# A nanobody interface with a Hyphomicrobiales rubredoxin

The starting design was a nanobody set against the surface loops of a rubredoxin from Hyphomicrobiales. All structures and binding effects described here were computed, and none was measured.

Target sequence, possibly one domain of the protein: MLLVTDTRRGLLALLAAALGVVALRRQARADEPSRDCPTRDCGWVYDPAIGDPDHGVPPGVAFADLPDDWACPNCGRIKDLW

Starting nanobody: QVQLVESGGGLVQAGGSLRLSCAASGSTIRILNAGWYRQAPGKQREVVATSDHRGITTYADSVKGRFTISRDNDKNTVDLQMNNLKPEDTADYYCRALILEGNGDVNIYWGQGTQVTVSS

Predicted complex (target, then binder):
Amino acid sequence: MLLVTDTRRGLLALLAAALGVVALRRQARADEPSRDCPTRDCGWVYDPAIGDPDHGVPPGVAFADLPDDWACPNCGRIKDLW
Amino acid sequence: QVQLVESGGGLVQAGGSLRLSCAASGSTIRILNAGWYRQAPGKQREVVATSDHRGITTYADSVKGRFTISRDNDKNTVDLQMNNLKPEDTADYYCRALILEGNGDVNIYWGQGTQVTVSS
Repeated sequence: MLLVTDTRRGLLALLAAALGVVALRRQARADEPSRDCPTRDCGWVYDPAIGDPDHGVPPGVAFADLPDDWACPNCGRIKDLW
Repeated sequence: QVQLVESGGGLVQAGGSLRLSCAASGSTIRILNAGWYRQAPGKQREVVATSDHRGITTYADSVKGRFTISRDNDKNTVDLQMNNLKPEDTADYYCRALILEGNGDVNIYWGQGTQVTVSS
């Protein structure tokens, strides 16, 4: 047993650092730029911080990571034509 | 020039049926998404039924089980079969399509609308 209090403090610091790294990565993905739908008069915006939950895309998914068959929920423009 | 032309609207008794048809004119076009929308007087336009690029359909809750959207990609038509019509289905019905054109452009088109009146 390395030492009770110092070991617990070190373990908690490691866990906090790991949680901080995970939080930074999630925040960076949530801060990725929004993409406007290129269809004229559509006006829909893919915001990674929101995702597209009604179509199975949770918050935190970058546009590049959208499913290949994903399409704009407003106009239906397929991902490959963005 | 791409145009959407609707037909099939009219006056029908409650419980009756109508079939709306929407024809997309133009050569070398692909319908990516299509739908039927409706607008009753004094209300906002609402989605009735859609058919996406994979052919997956959605329906407004108020029309599920009564209305059926179908499309024919060879004829470039989008139809709405409306059964068991109710007075609250009275509205102007509009075809909307997202179309990939031969020059690579992708645009939304709307039809002119066709009136459906359901009398009690």

Residues are numbered sequentially along each chain, without an antibody numbering scheme. In CDR1, Asn33 lay against target Cys75 and Gly76. In CDR2, His53 hydrogen-bonded to the backbone of target Asp69 and rested on Ile78, while Arg54 formed a salt bridge with Asp69. In CDR3, Arg96 hydrogen-bonded to the backbone of target Asn74, Leu98 covered Cys75, Gly76 and Arg77, Val106 met Arg77, and Ile108 met Thr39 and Cys75.

Each candidate was made from the best design up to that point, called the working design, and was compared with it.

## CDR2 and CDR3 along the target's Asp69–Arg77 stretch

The first candidate changed arginine 54 to asparagine and arginine 96 to serine, and the modelled interface deteriorated. Arg54 had paired with target Asp69, and Arg96 had reached the Asn74 backbone. Both new side chains are shorter and neutral, so either link may have been lost, although the variant could not be placed reliably enough to tell.

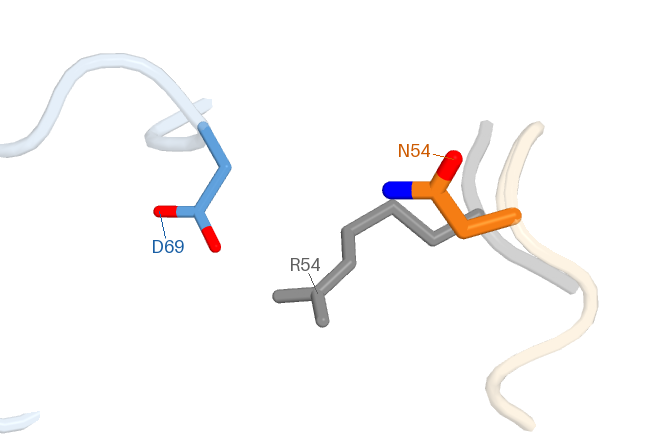
Arginine 54 to asparagine beside target Asp69, overlaid on the earlier pose, with the old side chain gray, the new one orange and target residues blue. Dashes in these pictures mark polar contacts in a single prediction; only those that persist from model to model count as bonds in the text.

Replacing histidine 53 with arginine and valine 106 with alanine also gave a poorer modelled interface, with an uncertain pose. The compact histidine ring had combined a hydrogen bond to target Asp69 with packing on Ile78, which a long, flexible arginine might not reproduce. Alanine also offered less surface to target Arg77.

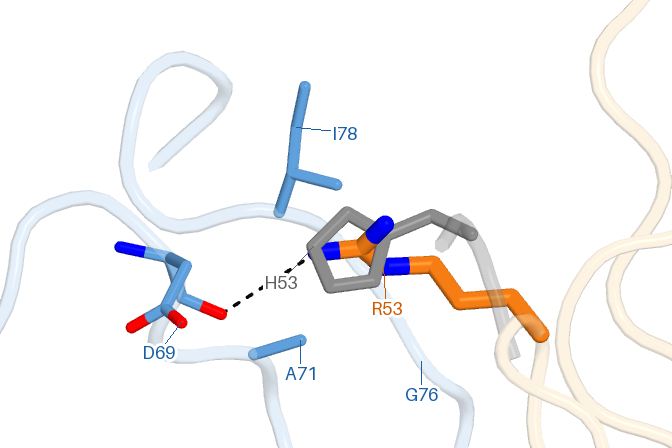
Histidine 53 to arginine, with target Asp69, Ala71, Gly76 and Ile78.

With leucine 32 changed to lysine and leucine 98 to asparagine, the modelled interface deteriorated sharply, and no dependable pose emerged. Leu32 had only grazed target Gly76 and Leu81, whereas Leu98 had covered Cys75 through Arg77. Polar groups are costly to bury without partners, which may have counted against either replacement.

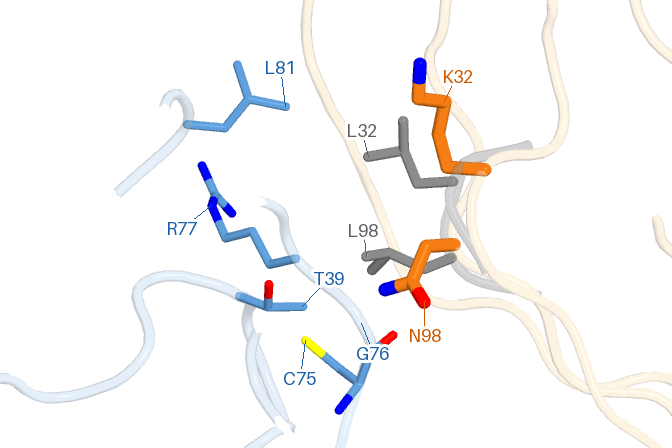
Leucine 98 to asparagine and leucine 32 to lysine, overlaid on the earlier pose, with target Thr39, Cys75, Gly76, Arg77 and Leu81.

Arginine 54 to glycine, together with valine 106 to alanine, worsened the modelled interface. Glycine has no side chain to pair with target Asp69, and alanine has less to lay against Arg77. The binding position was unresolved, and the two effects could not be separated.

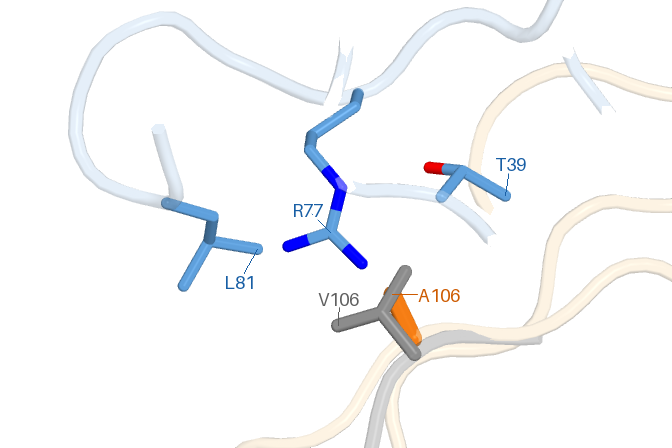
Valine 106 to alanine, with target Thr39, Arg77 and Leu81.

A large deterioration in the modelled interface followed the replacement of arginine 96 by tyrosine and leucine 98 by aspartate. No pose was trustworthy. A rigid tyrosine may have been unable to mimic the arginine's bond to target Asn74. Aspartate brought a charge to the spot where leucine had covered Cys75 and Gly76, and the nearby target Arg77 apparently did not compensate.

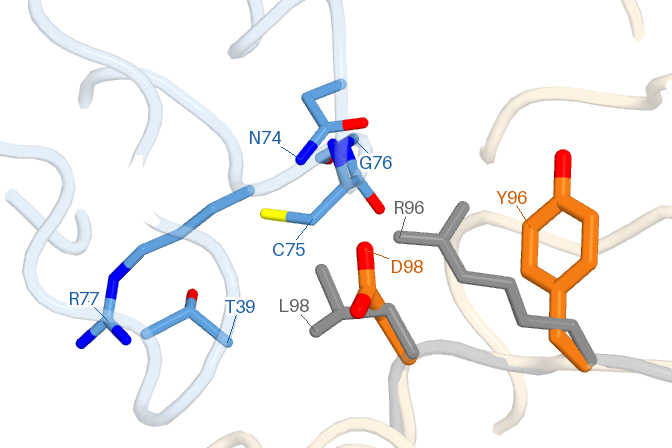
Leucine 98 to aspartate and arginine 96 to tyrosine, overlaid on the earlier pose, with target Thr39, Asn74, Cys75, Gly76 and Arg77.

## CDR1 beside target Gly76 and Leu81

The next candidate took leucine 32 to alanine and arginine 96 to glutamine, and its modelled interface was worse. Alanine probably gave up the light contact with target Gly76 and Leu81. Glutamine can donate a hydrogen bond, but lacks the reach and charge that arginine had brought to the Asn74 backbone. The pose was too uncertain to test either idea, and the starting nanobody remained the working design.

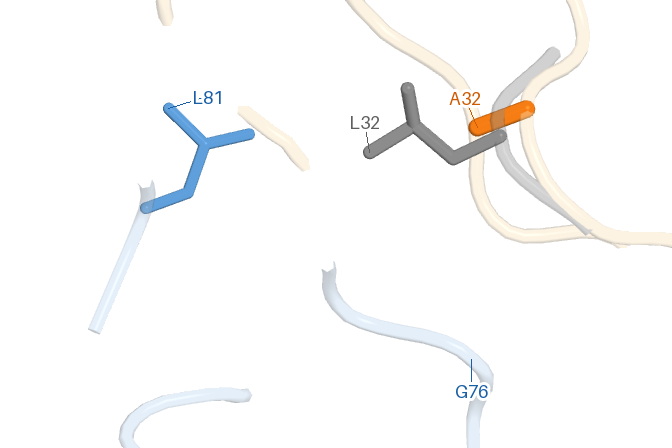
Leucine 32 to alanine, overlaid on the earlier pose, with target Gly76 and Leu81.

When leucine 32 was changed to phenylalanine and asparagine 33 to leucine, the modelled interface improved. Where Leu32 had merely brushed the target, Phe32 settled against Ile78 and Leu81, two nonpolar side chains well suited to an aromatic ring. Leu33 kept the contacts with target Cys75 and Gly76, now through a hydrocarbon side chain. Greater nonpolar burial plausibly explained the gain, and both replacements entered the working design.

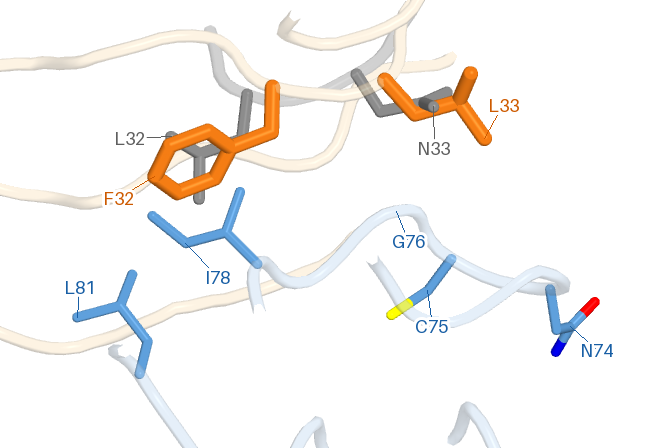
Asparagine 33 to leucine and leucine 32 to phenylalanine, with target Asn74, Cys75, Gly76, Ile78 and Leu81.

Returning phenylalanine 32 to leucine, while changing arginine 96 to asparagine and asparagine 107 to arginine, made the modelled interface much worse and left the pose undetermined. The candidate gave up both the ring on target Ile78 and Leu81 and the arginine that bonded to Asn74. Asn107 had had no stable contact, but a positive charge there may have been unwelcome near target Arg40.

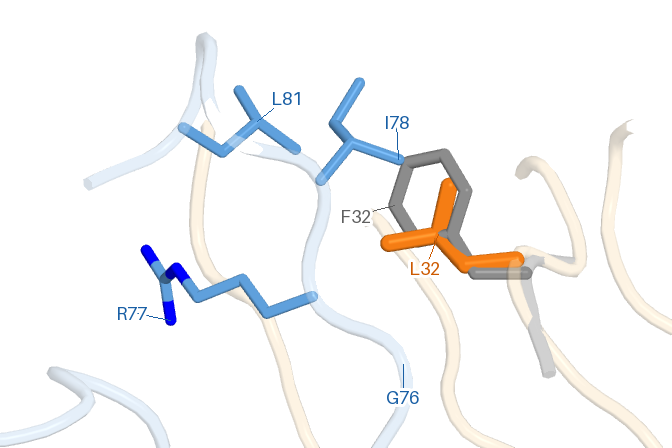
Phenylalanine 32 to leucine, overlaid on the earlier pose, with target Gly76, Arg77, Ile78 and Leu81.

## The interface margins and the CDR1 pair

Arginine 54 to serine, combined with valine 106 to alanine, caused the modelled interface to deteriorate, again without a reliable pose. Serine cannot form the salt bridge to target Asp69, and alanine trimmed the side chain facing Arg77. Three neutral substitutes for Arg54 had now fared poorly, consistent with a need for its charge, though each had come with another replacement.

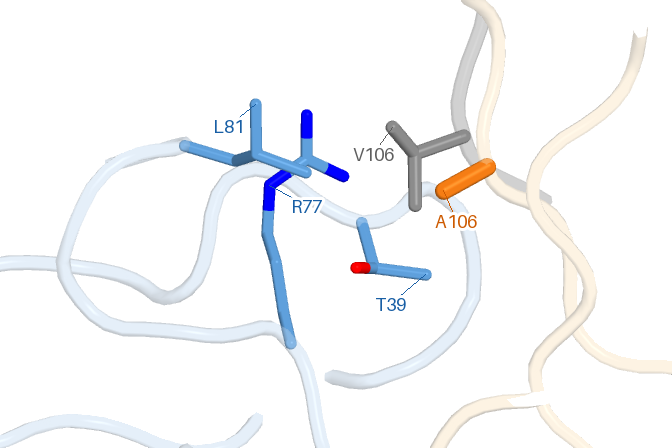
Valine 106 reduced to alanine, near target Thr39, Arg77 and Leu81.

Changing threonine 28 to isoleucine, aspartate 105 to glutamate and asparagine 107 to aspartate improved the modelled interface greatly. Positions 28 and 105 had no lasting target contact before or after. Asp107 came into light contact with target Thr39 and Arg40, and the binder's Ile108 gained a contact with Cys42. Attraction between Asp107 and Arg40 may have helped, but these modest changes did not fully explain so large a gain. All three replacements were carried forward.

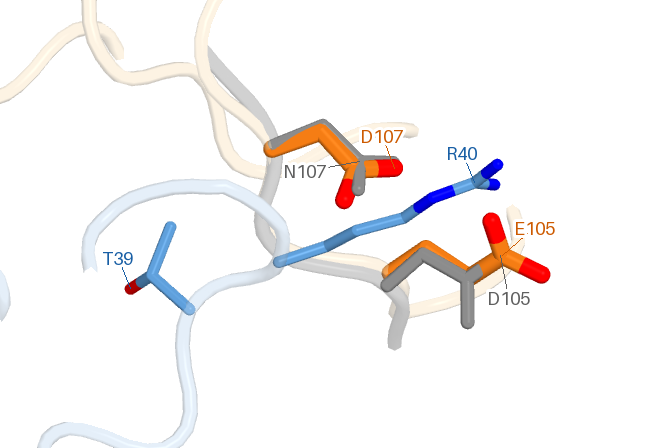
Asparagine 107 to aspartate and aspartate 105 to glutamate, with target Thr39 and Arg40.

A candidate with phenylalanine 32 to leucine, leucine 33 to phenylalanine and glutamate 105 to aspartate had a far poorer modelled interface. Leu32 lost the packing on target Ile78 and only skimmed Gly76 and Leu81. Phe33 still lay on Cys75 and Gly76, and position 105 remained without a steady partner. Moving the ring one position along therefore did not seem to replace its contact with the nonpolar patch.

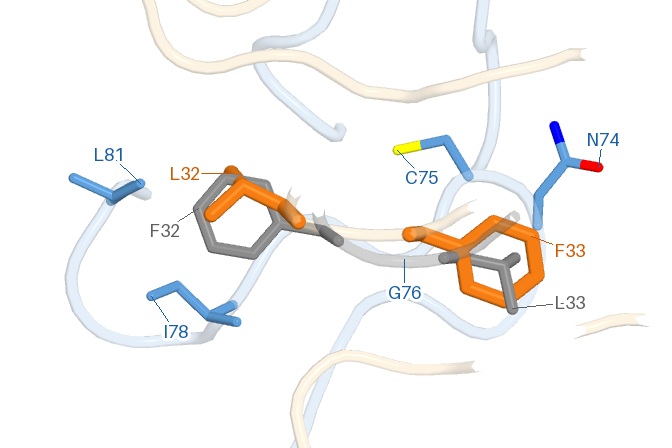
Leucine 33 to phenylalanine and phenylalanine 32 to leucine, with target Asn74, Cys75, Gly76, Ile78 and Leu81.

The modelled interface deteriorated markedly with leucine 33 to methionine and histidine 53 to arginine, and the binder could not be positioned with confidence. Methionine preserved the nonpolar character facing target Cys75 and Gly76, though in a more flexible form. Arg53 had now appeared in two poorer candidates, which suggested that a positive charge near target Asp69 was no substitute for the histidine's hydrogen bond and fit against Ile78.

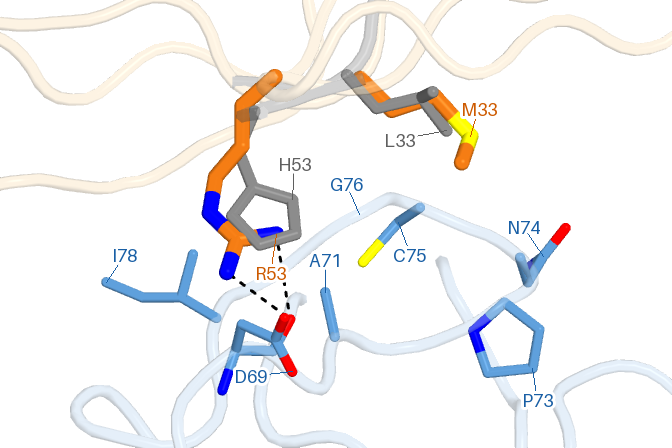
Leucine 33 to methionine and histidine 53 to arginine, with target Asp69, Ala71, Pro73, Asn74, Cys75, Gly76 and Ile78.

## From target Thr39 to Arg77 and its neighbours

Aspartate 107 to asparagine with isoleucine 108 to aspartate produced a much worse modelled interface and no credible pose. In effect, the negative charge moved one residue along. It left the vicinity of target Arg40 and displaced an isoleucine that had nestled against Thr39, Cys42 and Cys75, a largely nonpolar surface likely to disfavor a carboxylate.

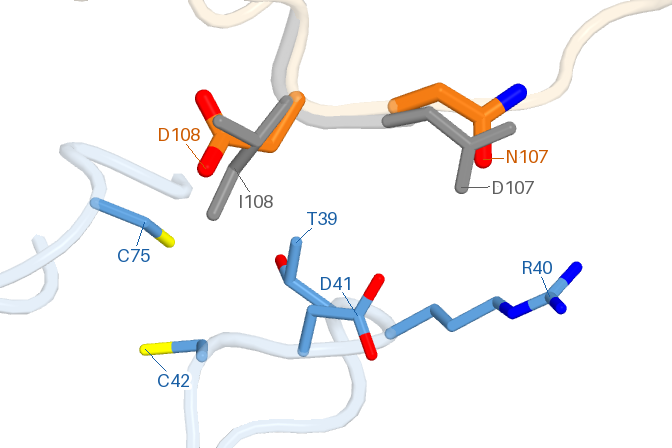
Isoleucine 108 to aspartate and aspartate 107 to asparagine, overlaid on the earlier pose, with target Thr39, Arg40, Asp41, Cys42 and Cys75.

After phenylalanine 32 was replaced by leucine and leucine 33 by glutamine, the modelled interface deteriorated steeply. Gln33 retained the contacts with target Cys75 and Gly76, while Leu32 again fell away from Ile78 and touched Gly76 and Leu81 only lightly. Loss of the ring was a likely cause, although the polar glutamine could have contributed.

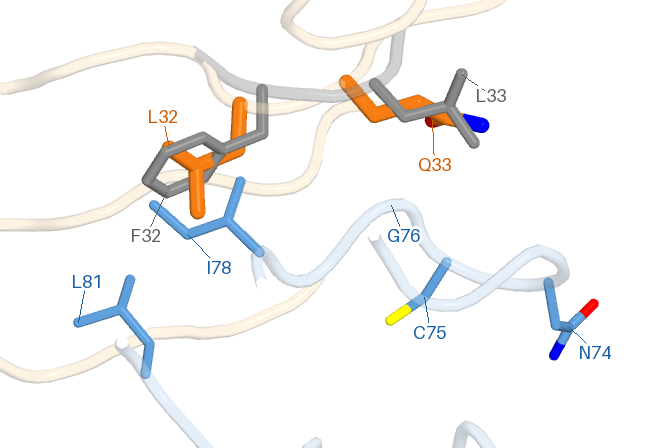
Leucine 33 to glutamine and phenylalanine 32 to leucine, with target Asn74, Cys75, Gly76, Ile78 and Leu81.

Threonine 57 to proline and valine 106 to proline together improved the modelled interface. Position 57 had no persistent target contact in either form. Pro106 lay against target Arg77 as valine had, and the binder's neighbouring Glu105 gained a salt bridge with that arginine. Proline restricts the backbone and may have held CDR3 in a shape that favored this pairing, though neither replacement was tried alone. Both joined the working design.

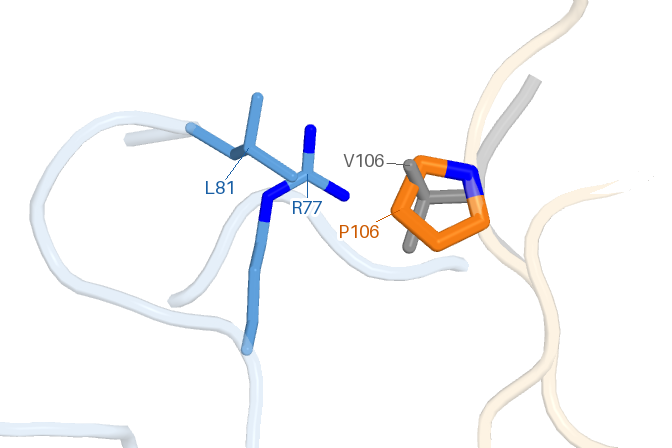
Valine 106 to proline, with target Arg77 and Leu81.

Changing arginine 96 to leucine and proline 106 to glutamate led to a severe deterioration of the modelled interface, with the pose left in doubt. The leucine side chain cannot hydrogen-bond to the target's Asn74 backbone. Glutamate might in principle pair with target Arg77, but Glu105 already did so, and the replacement removed proline's packing and rigidity.

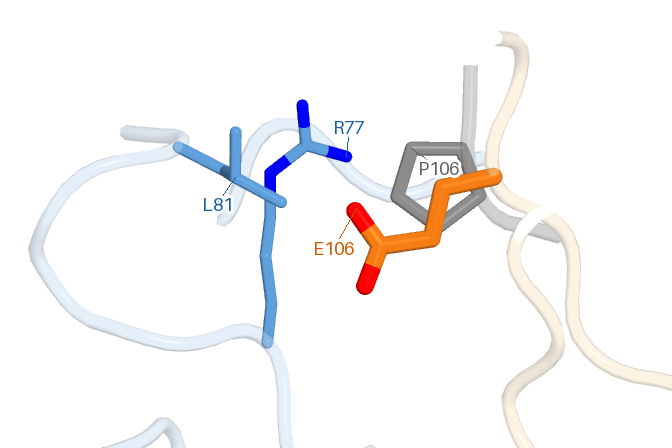
Proline 106 to glutamate, overlaid on the earlier pose, with target Arg77 and Leu81.

With histidine 53 to tryptophan, leucine 98 to glutamate and proline 106 to glutamate, the modelled interface was far worse and the pose could not be established. Tryptophan may have been too bulky for the histidine's place between target Asp69 and Ile78. The glutamates replaced two nonpolar contacts around target Arg77 and may have crowded negative charge near the binder's Glu105 and Asp107.

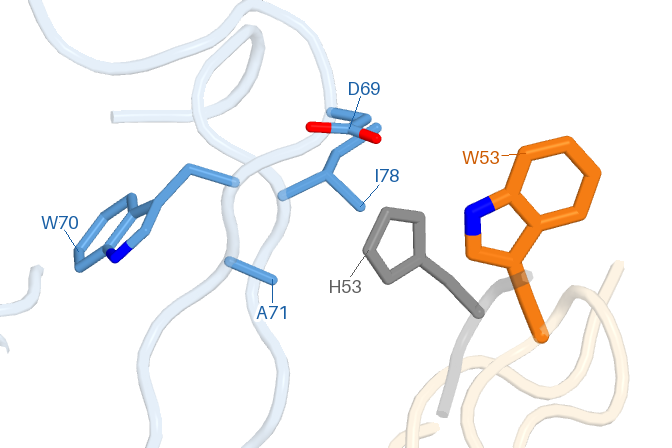
Histidine 53 to tryptophan, overlaid on the earlier pose, with target Asp69, Trp70, Ala71 and Ile78.

## The assembled interface

The best design overall was the candidate that introduced the two prolines. It differed from the start by Ile28, Phe32, Leu33, Pro57, Glu105, Pro106 and Asp107. Its modelled interface was confidently placed and far better than the starting one, and it included a salt bridge between Asp107 and target Arg40.

Final nanobody: QVQLVESGGGLVQAGGSLRLSCAASGSIIRIFLAGWYRQAPGKQREVVATSDHRGIPTYADSVKGRFTISRDNDKNTVDLQMNNLKPEDTADYYCRALILEGNGEPDIYWGQGTQVTVSS

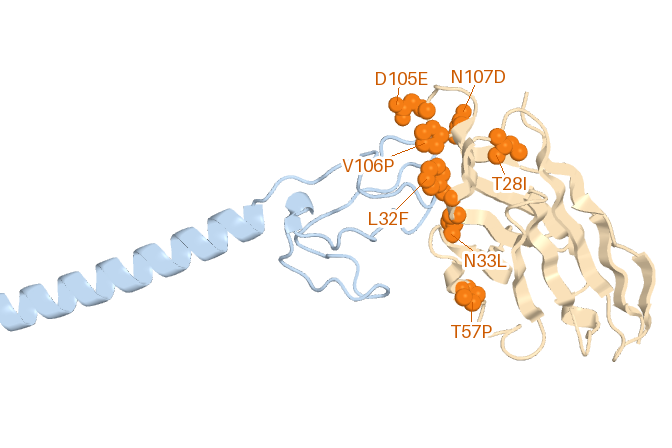
The whole final complex, with the target pale blue, the binder pale orange and side chains that differ from the start as orange spheres.

## What the target wants from a binder

The predictions favored a nonpolar cover over the target's Cys75–Gly76 loop and its surroundings. Leu33 and Leu98 lay on the loop itself, Ile108 met Thr39, Cys42 and Cys75, and an aromatic ring at binder position 32 reached Ile78 and Leu81.

Around this core, they favored specific polar partners: His53 for the backbone of target Asp69, Arg54 for its carboxylate, and Arg96 for the Asn74 backbone. Acidic side chains at binder positions 105 and 107 matched target Arg77 and Arg40, with a compact, rigid proline between them. Ile28 and Pro57 arrived with improvements but had no evident role in contact.

The predictions disfavored polar or charged side chains at binder positions 98 and 108, smaller or charged ones in place of Phe32, larger ones at 53, alanine or glutamate at 106, and the loss of the arginine at either 54 or 96. Because every candidate combined replacements, these preferences remain inferences from groups of changes.